# Side-chain replacements in a minibinder against phage shock protein A

Target, phage shock protein A (IM30) from Oscillatoriales: MALGDRINRLIRSNITDWKHQRKDYQRELEQTLTEFKQSVQNVISSQELLWRDYQNAQQQANELVESAKLALQQQNEPLARELLTRKQSYSKQAEELKQRLDELIPTVTLLEQQLTALESERNLFKASLASANLEQDLEAMPDLDFVEIDAELDLLRSRLNRL

Starting binder, 68 residues: MAEEVLRILAESAEALQQAAENLSRSKRRSEEEEGRPASDSDRDPIADIVDGAEQAERAGDRILAALR

Predicted structure:
Amino acid sequence: MALGDRINRLIRSNITDWKHQRKDYQRELEQTLTEFKQSVQNVISSQELLWRDYQNAQQQANELVESAKLALQQQNEPLARELLTRKQSYSKQAEELKQRLDELIPTVTLLEQQLTALESERNLFKASLASANLEQDLEAMPDLDFVEIDAELDLLRSRLNRL
Amino acid sequence: MAEEVLRILAESAEALQQAAENLSRSKRRSEEEEGRPASDSDRDPIADIVDGAEQAERAGDRILAALR
């Protein structure tokens, strides 16, 4: 049974308790949305740091290649071998970081979609509260209230109209 | 609406745990290569993500309590 149906049954059974439960639910939903936004931002911030690590590993590998070229130009083959060994370590690190970044993309995309969905649910609940309050206000104005108001208007008109 | 919110939170908690596991693997490898331990005085971003997953689960429990 959908939550909307549960809320509607609560309204019919106890309007005072339903009004209190609506405010509690709305407060928890707003707090949850705020916390979830922060959690998604934390993942995105960590993703950005991982991307920088990837770029730095690639840059280190490129610098070591250039250094190895210079070592070969000076006929220092042992140094060139050492530099290329270090380059391979950074190239492997970059490849592994890229794989982790690629694996993280679907998770970040899902989190962003879930954040949007949660915002939509918050907005739908706020619209449902506005509709329920209007319906409750109309139901709380029976025909007898209109008769009493009309009587007060007539009394006031009588006082204003010089008799 | 609350059923959909609870489903969203459950899926999000799982996704946050998955992100934390992915990032933990990468951080552990980087620390081994640099030899630098994580500082206790700084916020640990992976712990914050794990805390976020736990917050999503607890938010679901609080939402259920608010409806009853």

The site is mostly helical. The binder's first helix follows a nonpolar strip that includes target L29, F36, V43, L104, L111 and L118, while its second helix reaches target Y25, E28, E35 and N42.

All structures and binding outcomes here come from computation rather than experiment. Each mutant is built on the best design so far and compared with it, and its replacements carry forward only where stated.

## 1. I8L and R62W

I8L with R62W leaves the binder's predicted hold much looser. Binder I8 originally nestles against target Q114, A117 and L118, and R62 forms salt bridges with target E28 and E35. The mutant cannot be placed reliably; leucine's different branching and the lost positive charge may both contribute.

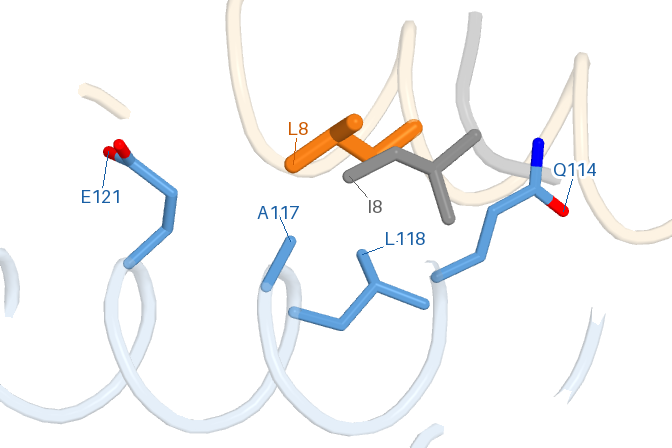
I8L near target Q114, A117 and L118, with the old side chain gray, the new one orange and target residues blue. Here and below, any dashes link polar atoms that lie close in one sampled model; the description keeps to bonds found in a majority of the models.

## 2. V5Y and G52H

The V5Y, G52H mutant is predicted to bind less tightly. Binder V5 rests against target L29, L118 and E121, and G52 grazes target S39. The new contacts are uncertain, but either ring could crowd a space suited to a smaller residue.

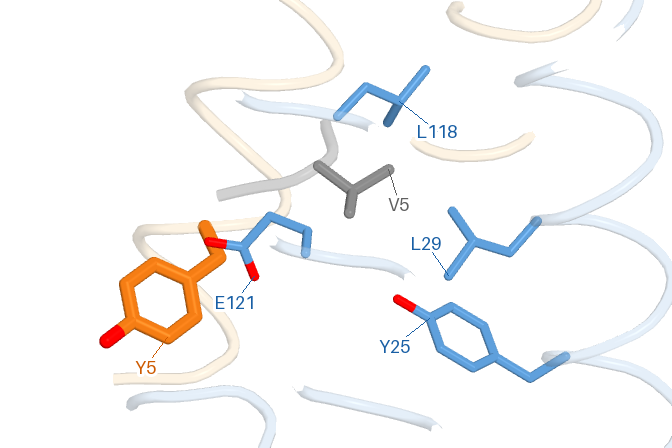
V5Y overlaid on the earlier pose, beside target L29, L118 and E121.

## 3. M1V and Q55K

With M1V and Q55K present, the hold is expected to loosen. Binder M1 lies against target L124 and F125, and Q55 skims target E35 and S39. No dependable arrangement emerges for the mutant, and the old contacts leave the cause unclear.

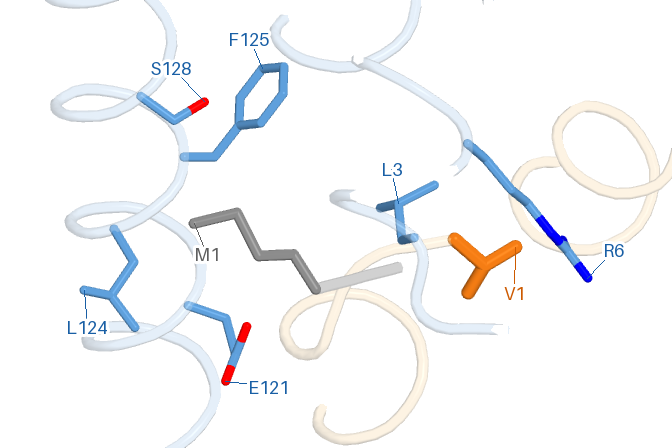
M1V overlaid on the earlier pose, near target L124 and F125.

## 4. L9P and G52A

After L9P and G52A, modelled binding moves sharply downward. Binder L9 meets target T32, and G52 sits near target S39. The mutant's placement is unresolved. Proline lacks a backbone amide hydrogen and probably disrupts the first helix, though alanine's added methyl may also matter.

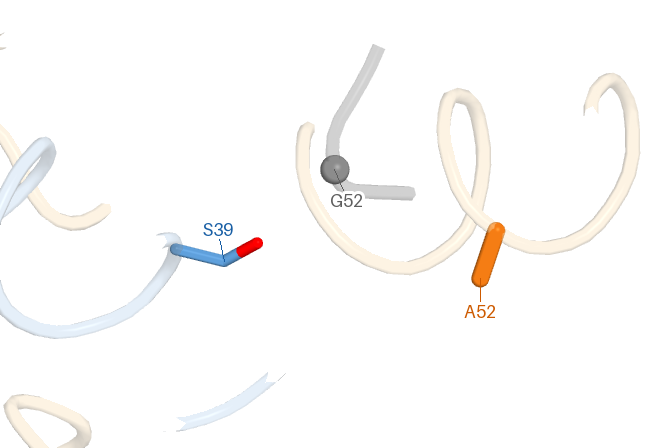
G52A overlaid on the earlier pose, beside target S39.

## 5. M1S and D42E

M1S with D42E leaves the predicted hold much tighter, and both carry forward. Binder position 1 trades contact with target L124 and F125 for a backbone hydrogen bond to target E121, and binder E4 no longer holds its like charge close to that glutamate. Neither D42 nor E42 engages the target steadily. This points toward the N-terminus, but neither replacement is tested alone.

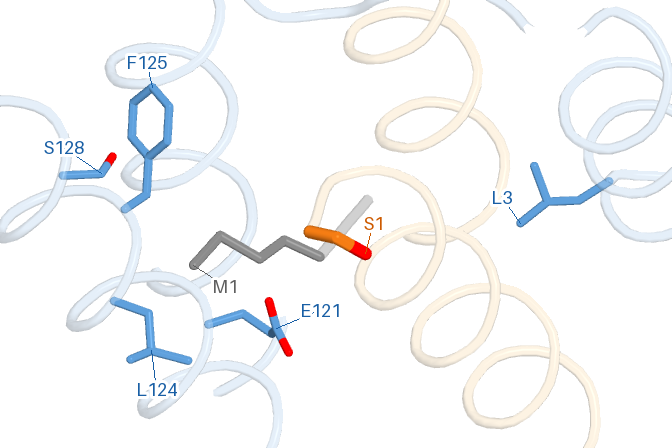
M1S near target E121, L124 and F125.

## 6. L16T and R29K

The L16T, R29K mutant is predicted to bind far less tightly. Binder L16 contacts target S39 and L111, and R29 forms a salt bridge with target E96. The new geometry is uncertain: threonine offers less nonpolar surface, and lysine may not reproduce arginine's pairing despite keeping the charge.

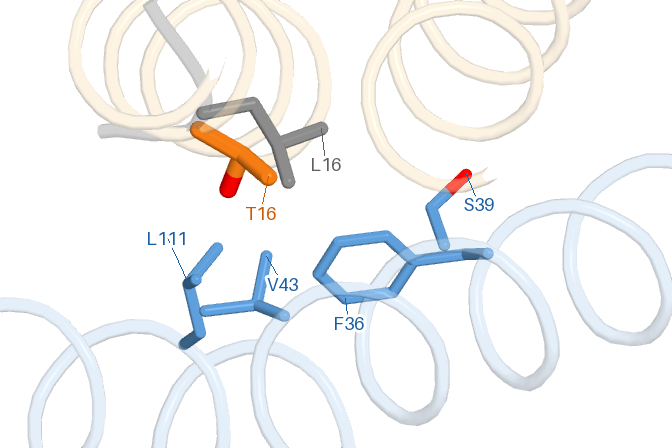
L16T overlaid on the earlier pose, near target S39 and L111.

## 7. V5F and L9P

With V5F and L9P present, the hold is expected to loosen greatly. Binder V5 fits among target L29, L118 and E121, with L9 against target T32. The mutant finds no reliable placement, again consistent with an oversized ring, a broken helix or both.

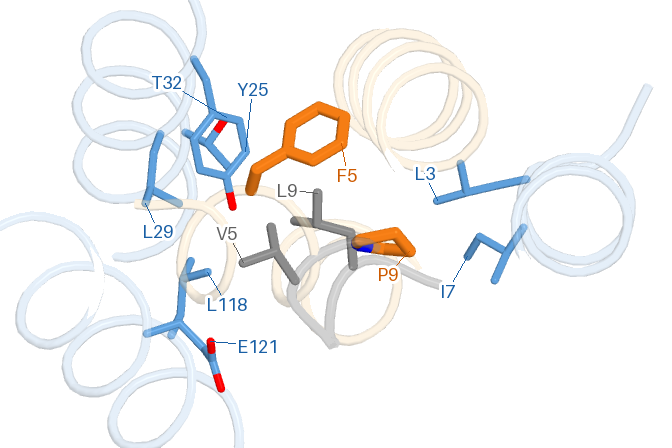
V5F and L9P overlaid on the earlier pose, near target L29, T32 and L118.

## 8. A2V and I8L

After A2V and I8L, computed binding drops steeply. The binder shifts: V2 keeps alanine's contact with target Y25, but L8 loses isoleucine's contacts with target Q114, A117 and L118. Both mutants containing I8L fare badly, suggesting that shape matters here, although each has a second replacement.

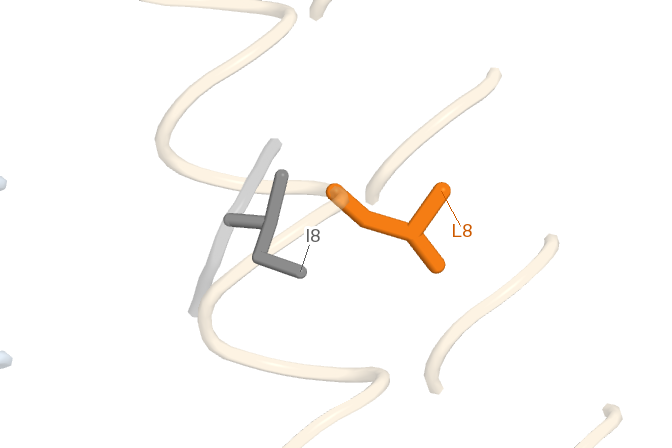
I8L with the old binder overlaid on the new pose and no target residue close enough to draw.

## 9. P45N and I63W

P45N with I63W leaves the predicted hold about as it was. Binder N45 meets target S46 and L50, where proline only brushed S46. W63 retains target Y25 and E28, adds W18 and L29, and hydrogen-bonds to T32.

Polar links also form with target D53, E96 and R100, but binder A2, V5 and A59 lose contact with target Y25, L29 and T32, respectively. Gains and losses may cancel, and neither replacement is kept.

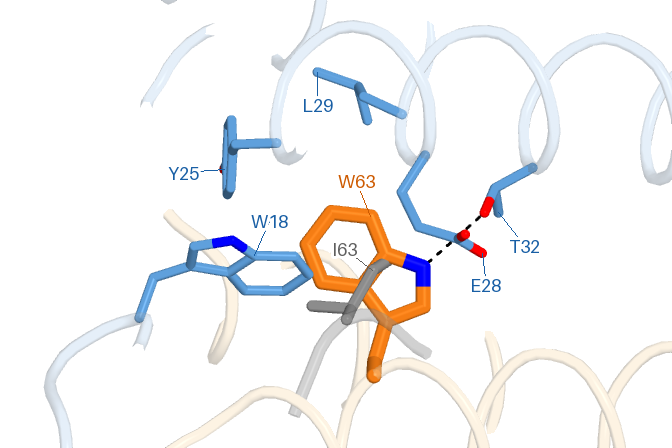
I63W among target W18, Y25, E28, L29 and T32.

## 10. A19W and R25Y

The A19W, R25Y mutant is predicted to bind far less tightly. Binder A19 tucks against target V43, while R25 pairs with target E103 near the like-charged R100. The new contacts are unresolved, but tryptophan may overfill alanine's space, and tyrosine cannot keep the salt bridge.

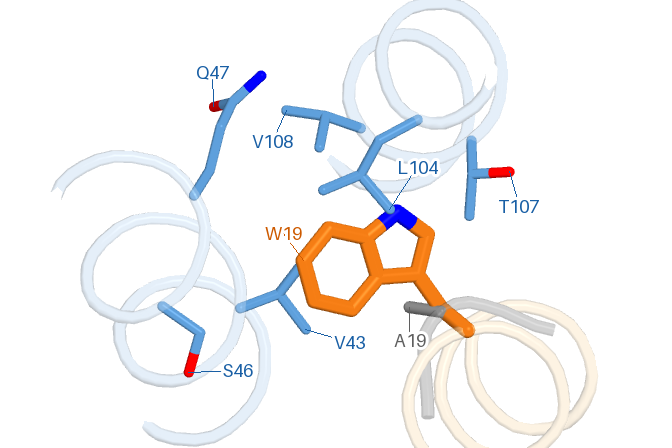
A19W overlaid on the earlier pose, near target V43, L104 and T107.

## 11. E11D and Q55S

With E11D and Q55S present, the hold is expected to loosen greatly. Binder E11 hydrogen-bonds to target Q114, which the shorter D11 scarcely reaches. S55 turns a glancing contact with target E35 into a hydrogen bond, and binder N22 gains one to target E103. These gains apparently fail to compensate, hinting that reach at position 11 matters.

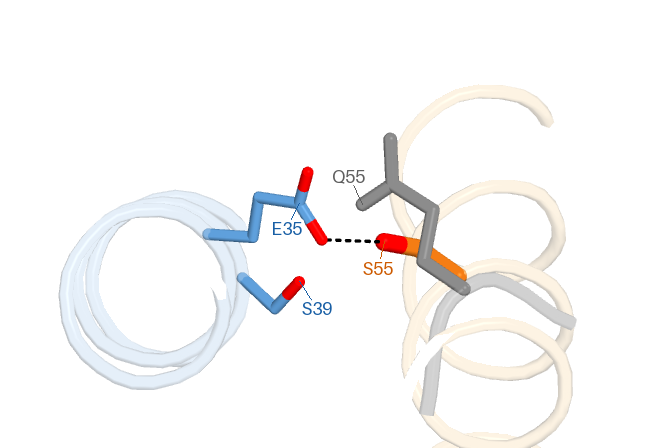
Q55S beside target E35 and S39.

## 12. A2G and R43M

After A2G and R43M, modelled binding moves far downward. Binder A2 leans on target Y25, and R43 only brushes target N42. The mutant's position is uncertain. Glycine removes the contacting methyl and may fray the helix, while methionine removes a charge.

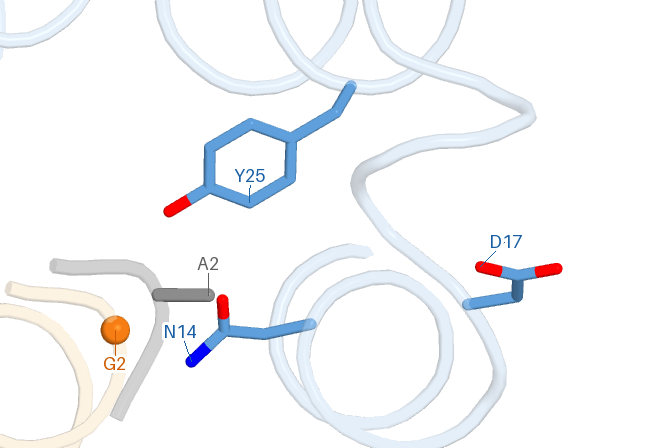
A2G near target N14, D17 and Y25.

## 13. I8V and L67I

I8V with L67I leaves the predicted hold much looser. Binder I8 sits against target Q114, A117 and L118, whereas L67 merely skims target L10, T16, D17 and Q21. No trustworthy arrangement results; valine may underfill position 8, and isoleucine favors a helix less than leucine does.

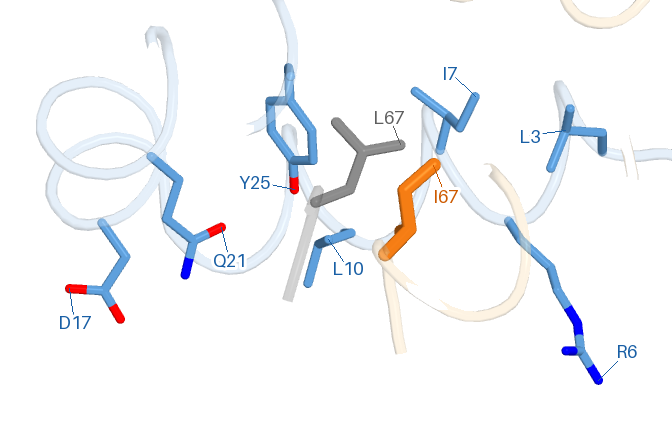
L67I near target L10, D17, Q21 and Y25.

## 14. R25I and R68Y

The R25I, R68Y mutant is predicted to bind about as tightly as the best design so far, and is not kept. Binder I25 has no steady partner, losing both arginine's attraction to target E103 and its repulsion from target R100. Position 68 exchanges a backbone hydrogen bond to target Q21 for contact with target L10. Both trades may be roughly even.

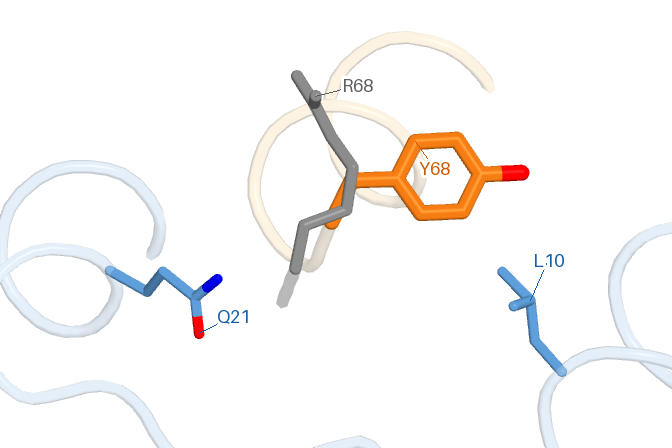
R68Y beside target L10 and Q21.

## 15. A10V and L23F

With A10V and L23F present, the hold is expected to loosen greatly. Binder A10 touches target L3, and L23 touches target S46. Both replacements add bulk at existing contacts, so crowding is plausible, though the mutant cannot be positioned with confidence.

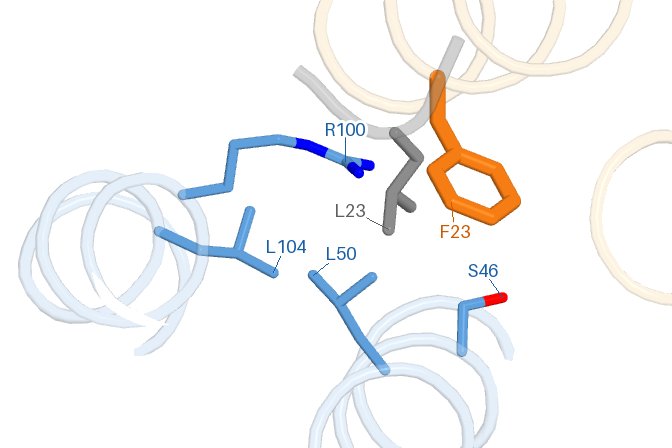
L23F overlaid on the earlier pose, near target S46, L50, R100 and L104.

## 16. S12T and E57D

After S12T and E57D, computed binding falls sharply. Binder S12 lies against target F36, and E57 grazes target L3 and R6. The new contacts are unknown, but threonine's extra methyl may crowd the ring, and aspartate shortens the acid's reach.

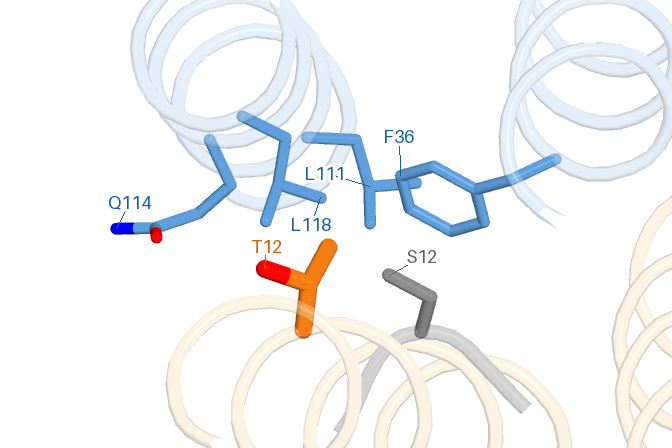
S12T among target F36, L111, Q114 and L118.

## 17. K27V and I49V

K27V with I49V leaves the predicted hold tighter, and both are kept. Binder K27 has no steady partner, while V27 lightly meets target R100. V49 keeps isoleucine's contact with target V43 but releases N42.

Elsewhere, binder L23 gains target L104, and target R100 gains a hydrogen bond with binder S30 and a salt bridge with binder E42. Removing a positive charge and trimming a side chain may let this region settle closer, but their effects cannot be separated.

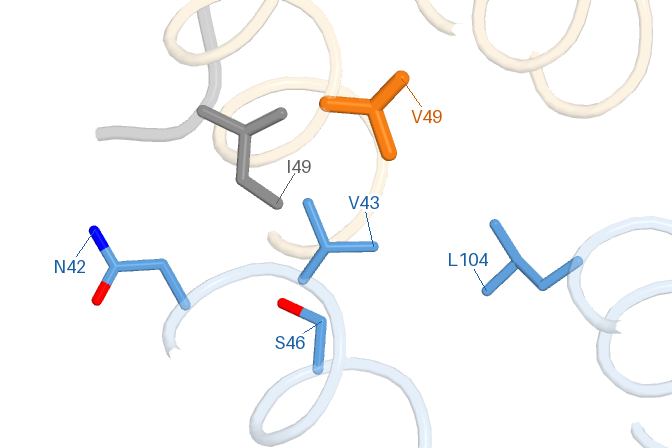
I49V near target N42, V43, S46 and L104.

## The resulting design

The best design overall carries M1S, K27V, D42E and I49V, and is predicted to bind far better than the start, with a confidently modelled interface.

Its sequence: SAEEVLRILAESAEALQQAAENLSRSVRRSEEEEGRPASDSERDPIADVVDGAEQAERAGDRILAALR

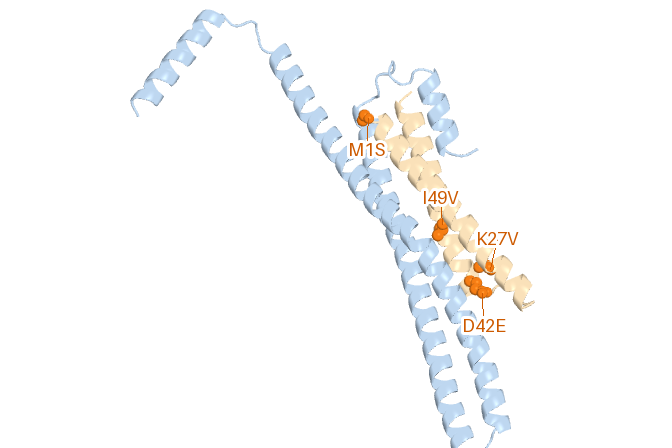
The whole final complex, with the target pale blue, the binder pale orange and side chains that differ from the start as orange spheres.

## What this target wants

The predictions favor closely fitted side chains along the binder's first helix, although paired replacements make single-position lessons tentative. Aliphatic V5, I8, L9, L16 and L23 cover the surface formed by target L29, T32, L104, L111 and L118. Small A2, A10, S12 and A19 suit close approaches to target Y25, L3, F36 and T107. On the second helix, compact V49 meets target V43.

Around this core, the predictions favor polar partners with enough reach: binder E11 for target Q114, R62 for target E28 and E35, and S26, S30 and E42 for target R100. Binder S1 contributes a backbone hydrogen bond to target E121, although binder E4 again lies near that like charge in the final complex.

They disfavor mutants with proline at binder position 9, aromatic rings at 5, 19 or 23, leucine or valine at 8, or shorter side chains at 11 and 16. Mutants changed at 45 and 63, or at 25 and 68, can be tolerated, but new contacts alone do not ensure tighter predicted binding.